# Substitutions in a minibinder against a DUF3908 protein

The target is a DUF3908 domain-containing protein from *Lysinibacillus*.

Target sequence: MEYSNFKQSVYDGVLDNRGTLNRIIKYVDELLKEDIIAFYAKNLLNQNQTELFYFSSKGIYRVLVNGDSFICHFNNSEIVTKQIQIPQYSNEEHYLKVTFANGESIELNNVEDSNEDWQNEYSRFLKELYLVI

Starting binder sequence: MTEAERKELRRMRASLALALRQMEKEGDKVSEGQARADIAKALRMVRRILEYIEEVRESEKNQ

Here is the predicted structure of the unmutated complex.
Amino acid sequence: MEYSNFKQSVYDGVLDNRGTLNRIIKYVDELLKEDIIAFYAKNLLNQNQTELFYFSSKGIYRVLVNGDSFICHFNNSEIVTKQIQIPQYSNEEHYLKVTFANGESIELNNVEDSNEDWQNEYSRFLKELYLVI
Amino acid sequence: MTEAERKELRRMRASLALALRQMEKEGDKVSEGQARADIAKALRMVRRILEYIEEVRESEKNQ
Repeated sequence: MEYSNFKQSVYDGVLDNRGTLNRIIKYVDELLKEDIIAFYAKNLLNQNQTELFYFSSKGIYRVLVNGDSFICHFNNSEIVTKQIQIPQYSNEEHYLKVTFANGESIELNNVEDSNEDWQNEYSRFLKELYLVI
Repeated sequence: MTEAERKELRRMRASLALALRQMEKEGDKVSEGQARADIAKALRMVRRILEYIEEVRESEKNQ
């Protein structure tokens, strides 16, 4: 989803962990300002731990929601491969894997990262993300 | 209502709220067919929420 839509949803109070998410928005917006190429929200709408991905010109910030706190991890290693698996139907598993020179990887999945109501939209989010990173 | 039930209901409401916001932002650029599909999806989410509320009421009745 677009970062502006995510921010507005937090401000509107429709998401769990509003206080922590609002602090993350404030922290990241000050840190990156307008240098956000792409945004992806893992587990925003299910019971798994929420993780926010910020793709910037300087690298990737991963922000893990941890109760009343958050953990921010920065990876400035170069992307060496990106791969997307696109099945026949938009509600089936789309799998985006990004590997880095330092051996780290990011694995995103529209089914696992969302819920049954959002799997179709998340498939589009993965395809869009693949094109810009 | 248990805490687990309250959390599940909140997640269902969040899914609906985000879908409505997405339609609001995209609404002036979508076809009539896409608009009908978006509304049908939102109605399905509402039905699911109401069915869940009924399930919770049934479980409380058996207390």

All structures are computed, and every statement about binding rests on prediction rather than measurement.

## 1. R10E/S15F

R10E/S15F is predicted to impair binding relative to the starting binder, which remains the template. There, binder Arg10 forms a salt bridge with target Asp16, and binder Ser15 hydrogen-bonds to target Asn115 and Trp118. The edited binder cannot be placed reliably. Charge repulsion and the replacement of a small polar group by a bulky ring are both plausible causes.

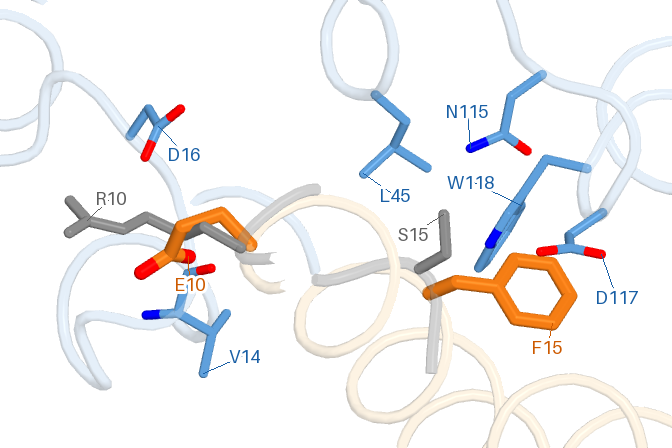
R10E/S15F laid onto the earlier pose, with old side chains gray, new ones orange, and target Val14, Asp16, Leu45, Asn115, Asp117 and Trp118 blue. The close-ups each come from a single predicted structure, whose polar contacts are dashed; some don't hold up in repeat predictions, and the text doesn't count them.

## 2. A19F/K25L

Predicted binding is stronger with A19F/K25L, and this design becomes the template. In the binder's first helix, Ala19 only grazes target Trp118, and Lys25 hardly reaches target Asn5. Phe19 and Leu25 settle against these respective partners. Added nonpolar packing probably helps, although neither edit can be credited alone.

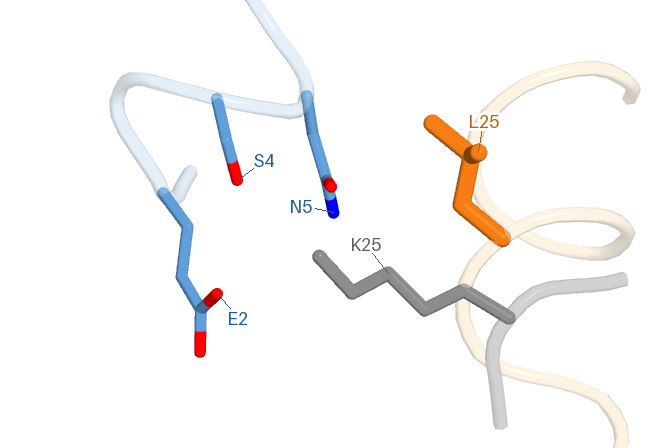
K25L beside target Glu2, Ser4 and Asn5.

## 3. R10K/K41R

R10K/K41R leaves predicted binding essentially unchanged and is not adopted. Binder Lys10 keeps the contact with target Asp16 and forms a salt bridge to it. On the second helix, Arg41 preserves the bridge to target Glu121, trading a hydrogen bond to the backbone of target Asp117 for contact with Asn120. Both edits conserve positive charge, which may explain the tolerance.

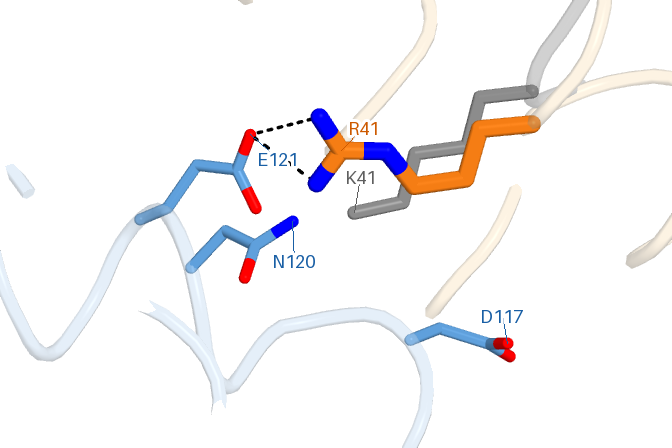
K41R with target Asp117, Asn120 and Glu121.

## 4. R11H/R48Y

The R11H/R48Y design scores far below the template and is dropped. Before the edits, binder Arg11 rests against target Leu45, while binder Arg48 pairs with target Glu116 and Asp117. Afterwards, the binding geometry is uncertain. A neutral tyrosine cannot replace those salt bridges, but the shorter histidine may also contribute.

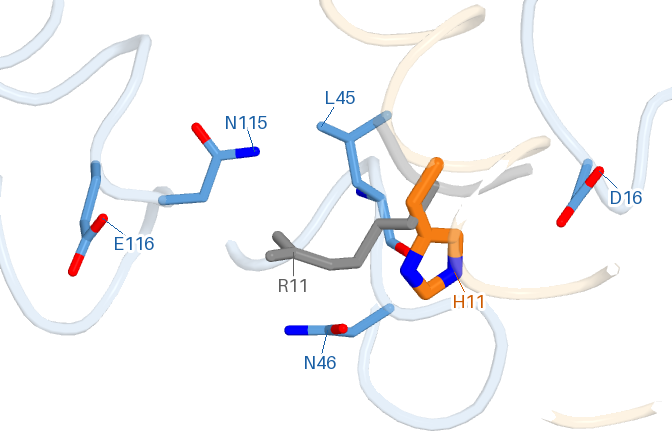
R11H near target Asp16, Leu45, Asn46, Asn115 and Glu116.

## 5. A4E/R21L

A4E/R21L is computed to be favorable, and both edits enter the template. Binder Arg21 gives up its salt bridge with target Asp12, and Leu21 instead lies against Gln8 and Ser9 of the same target helix. Binder position 4 makes no lasting contact in either form. Packing may therefore suit position 21 better than an ion pair, though an indirect effect of Glu4 remains possible.

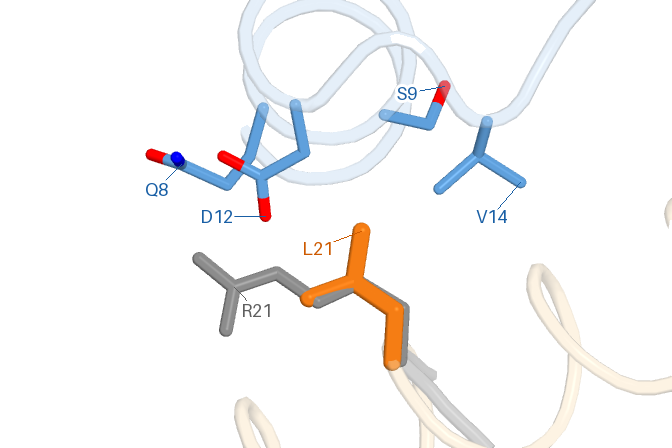
R21L facing target Gln8, Ser9, Asp12 and Val14.

## 6. L25I

With L25I, predicted binding is weaker, so leucine stays. Binder Leu25 touches target Asn5 and Gln8, whereas Ile25 reaches only Asn5. The side chains are isomers, which points to shape: isoleucine branches next to the backbone and appears to cover this helical surface less well.

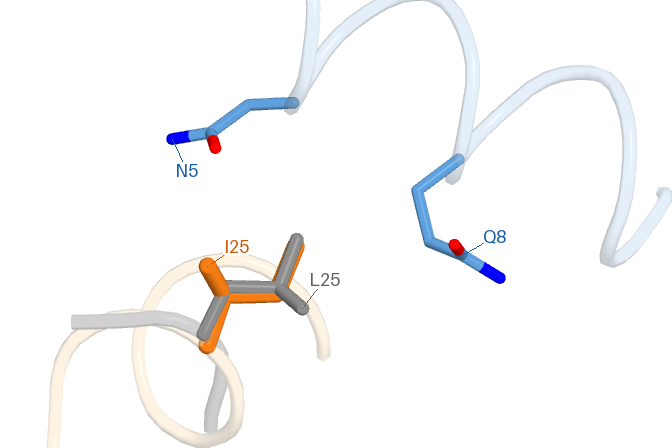
L25I against target Asn5 and Gln8.

## 7. L21P/L25I

L21P/L25I is predicted to destabilize the complex severely, and the template stands. Binder position 21 loses its packing against target Gln8 and Ser9 and merely brushes Asn5. Position 25 disengages from target Asn5 and Gln8, and binder Glu26 loses its hydrogen bond to Asn5. Proline lacks a backbone amide hydrogen and probably distorts the first helix, adding to the cost already seen for isoleucine.

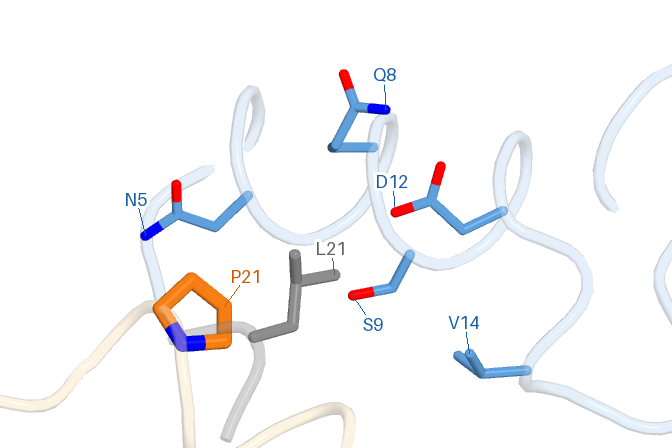
L21P with target Asn5, Gln8, Ser9, Asp12 and Val14.

## 8. G27A/R48K

The G27A/R48K design scores above the template and replaces it. Binder Arg48 bridges only to target Asp117 in the outgoing template, while Lys48 engages Glu116 as well. Binder position 27 has no stable contact before or after, but alanine generally favors a helix more than glycine does. Either effect could account for the gain.

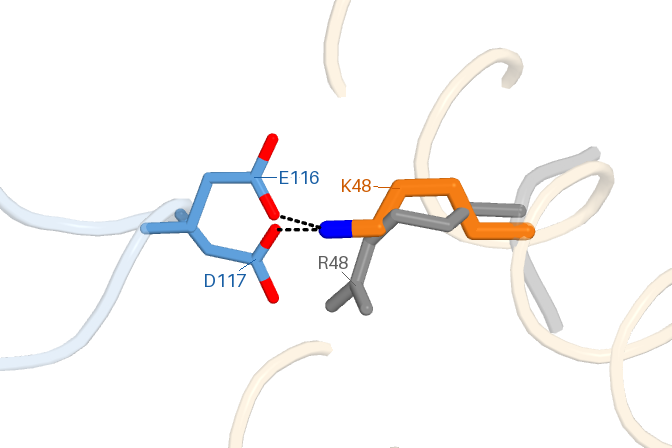
R48K beside target Glu116 and Asp117.

## 9. F19Y/E26L

F19Y/E26L is computed to be highly unfavorable and is discarded. In the template, binder Phe19 leans on target Trp118, and binder Glu26 hydrogen-bonds to target Asn5. No reliable arrangement emerges for the edited complex. Leucine's side chain cannot make that hydrogen bond, and the tyrosine hydroxyl may be hard to accommodate, but the cause is unresolved.

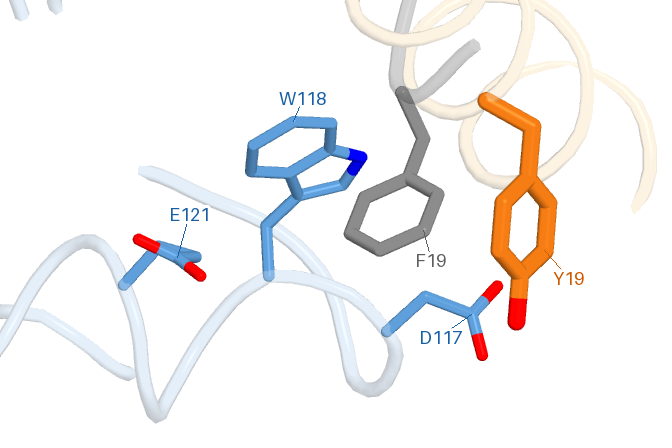
F19Y near target Asp117, Trp118 and Glu121.

## 10. Q22M/L50E/S59R

Together, Q22M/L50E/S59R are predicted to improve binding, and all are carried forward. Binder Gln22 hydrogen-bonds to target Asn5 and touches Trp118; Met22 packs against both and also reaches target Met1. Elsewhere, binder Arg13 gains a hydrogen bond to the backbone of target Val14 and a salt bridge with Asp16. A flexible nonpolar chain plausibly suits position 22, though the edits at 50 and 59, which lack steady contacts, may contribute.

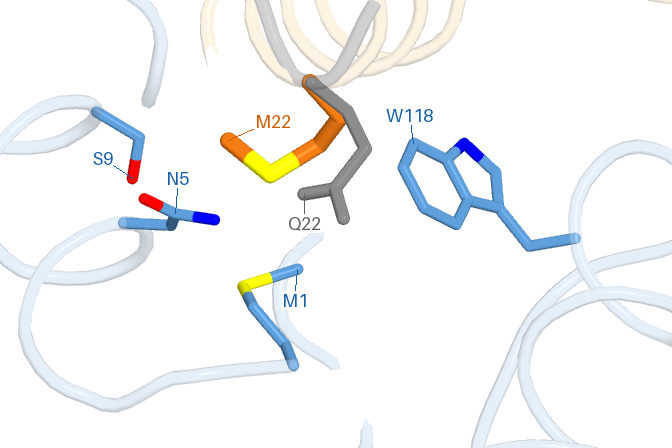
Q22M among target Met1, Asn5, Ser9 and Trp118.

## 11. E8K

E8K is predicted to stabilize the complex and joins the template. Neither glutamate nor lysine at binder position 8 contacts the target persistently, and binder Arg13 loses its bridge to target Asp16. The contacts do not explain the gain, although longer-range attraction to the acidic site is conceivable.

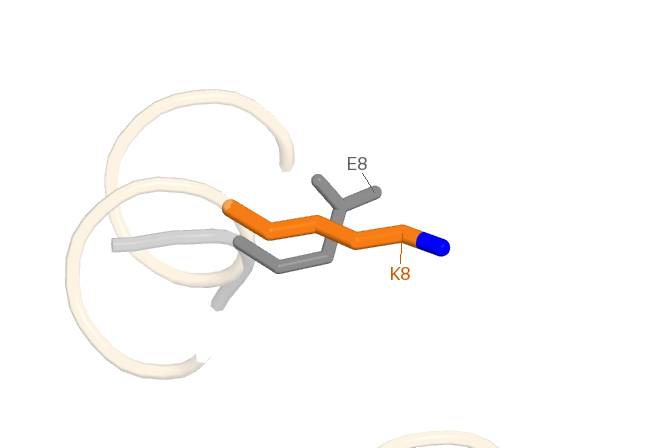
E8K, with no target residue close enough to be drawn.

## 12. R13L/K29F/K41E

Predicted binding is much weaker with R13L/K29F/K41E, and none of the edits is kept. Binder Leu13 loses the hydrogen bond to the backbone of target Val14. Binder Glu41 scarcely meets target Asp117, forfeiting lysine's hydrogen bond to that residue's backbone and its salt bridge with target Glu121. Position 29 remains without a steady partner. Placing a carboxylate beside acidic residues is a likely contributor, but it is not tested alone.

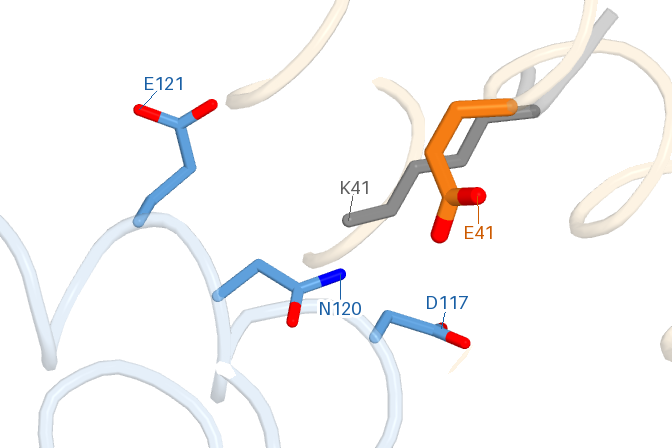
K41E with target Asp117, Asn120 and Glu121.

## 13. L25M

L25M scores below the template, which is retained. Like leucine, binder Met25 contacts target Asn5 and Gln8, while neighboring contacts show both gains and losses. These changes offer no clear explanation; the more flexible methionine may simply fit this surface less snugly.

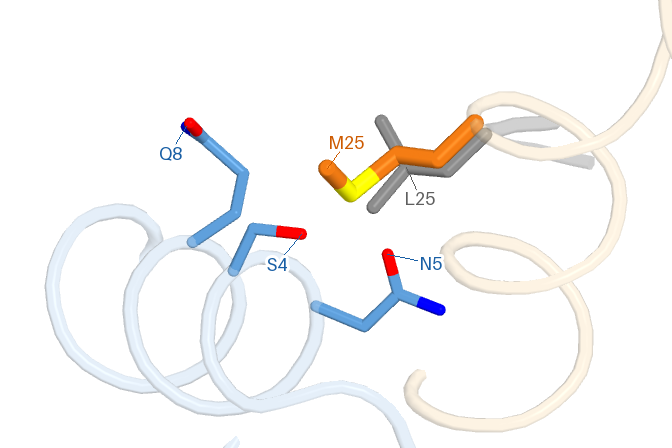
L25M next to target Ser4, Asn5 and Gln8.

## 14. R13Q

R13Q is computed to be unfavorable, so arginine remains. Binder Gln13 does not sustain the hydrogen bond to the backbone of target Val14. Binder Arg11 and Leu18 also lose contacts with the target's Leu45–Gln47 loop, despite gains at binder Ser15 and Phe19. Arginine's reach or charge thus appears useful here.

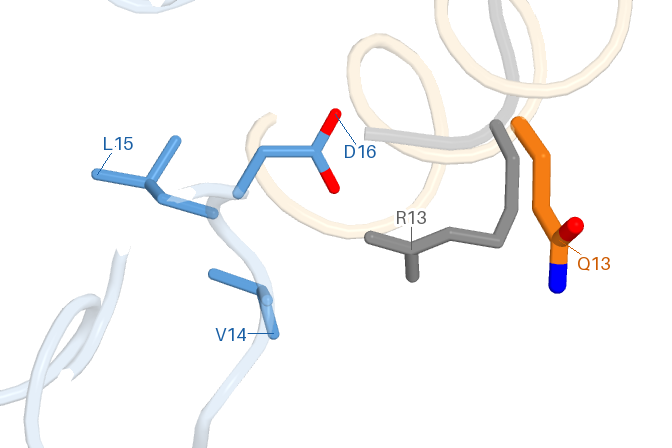
R13Q alongside target Val14, Leu15 and Asp16.

## 15. F19M

The F19M design scores about level with the template, and phenylalanine is kept. Binder Met19 preserves the contact with target Trp118 and extends to Glu121, while binder Arg13 regains its bridge to target Asp16. An aromatic ring seems dispensable at this position, and extra contacts need not strengthen predicted binding.

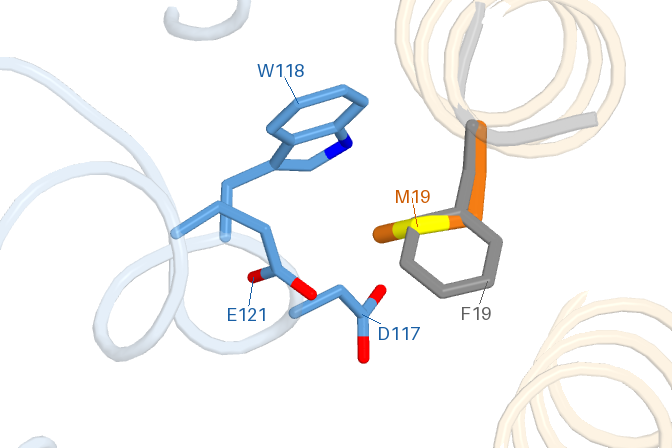
F19M beside target Asp117, Trp118 and Glu121.

## 16. F19I/L25T

F19I/L25T is predicted to impair binding greatly and is rejected. Binder Ile19 touches target Trp118 and Glu121, as the tolerated methionine does. Binder Thr25 gains a hydrogen bond to target Asn5 but loses Gln8, and binder Ser15 no longer bonds to target Asn115. Both new residues are β-branched and may fit the helical interface poorly, though their effects cannot be separated.

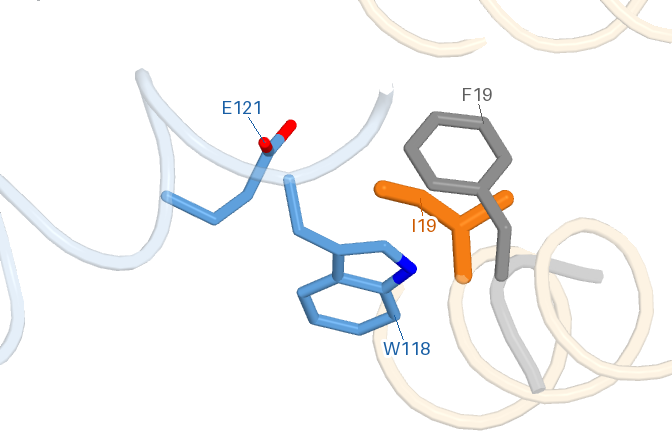
F19I against target Trp118 and Glu121.

## The resulting binder and the target's preferences

Design 11 is the best overall, with far stronger predicted binding than the starting binder and a confidently modelled interface. It carries A4E/E8K/A19F/R21L/Q22M/K25L/G27A/R48K/L50E/S59R.

Final binder sequence: MTEEERKKLRRMRASLALFLLMMELEADKVSEGQARADIAKALRMVRKIEEYIEEVREREKNQ

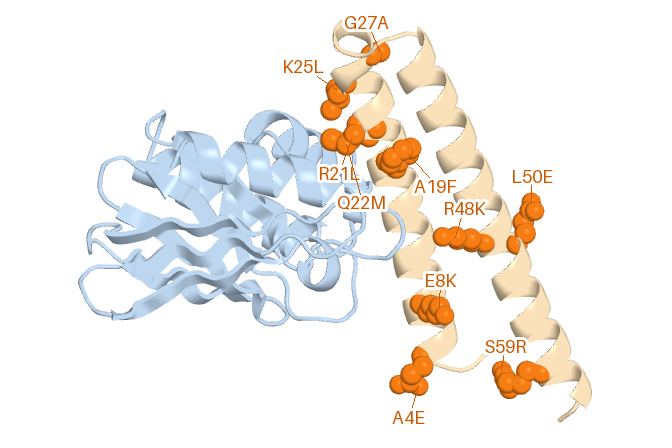
The final complex, with the target pale blue, the binder pale orange and side chains that differ from the start as orange spheres.

The predictions favor a nonpolar face on the binder's first helix. Leu18, Phe19 and Met22 gather around target Trp118, with methionine an acceptable alternative at 19. Binder Ala17 and Leu21 cover target Val14, and binder Leu25, preferred to isoleucine or methionine, spans target Asn5 and Gln8. Polar binder residues flank this face: Arg13 bonds to the backbone of target Val14, Ser15 to target Asn115 and Trp118, and Glu26 to target Asn5. On the second helix, the favored designs present positive side chains at 41 and 48 to target Glu116, Asp117 and Glu121.

The predictions disfavor replacing binder Arg13 or reshaping Leu25. Combined edits argue less directly against acidic residues at binder positions 10 and 41, loss of charge at 11, 26 or 48, a bulky ring at 15, tyrosine or isoleucine at 19, and proline within the first helix.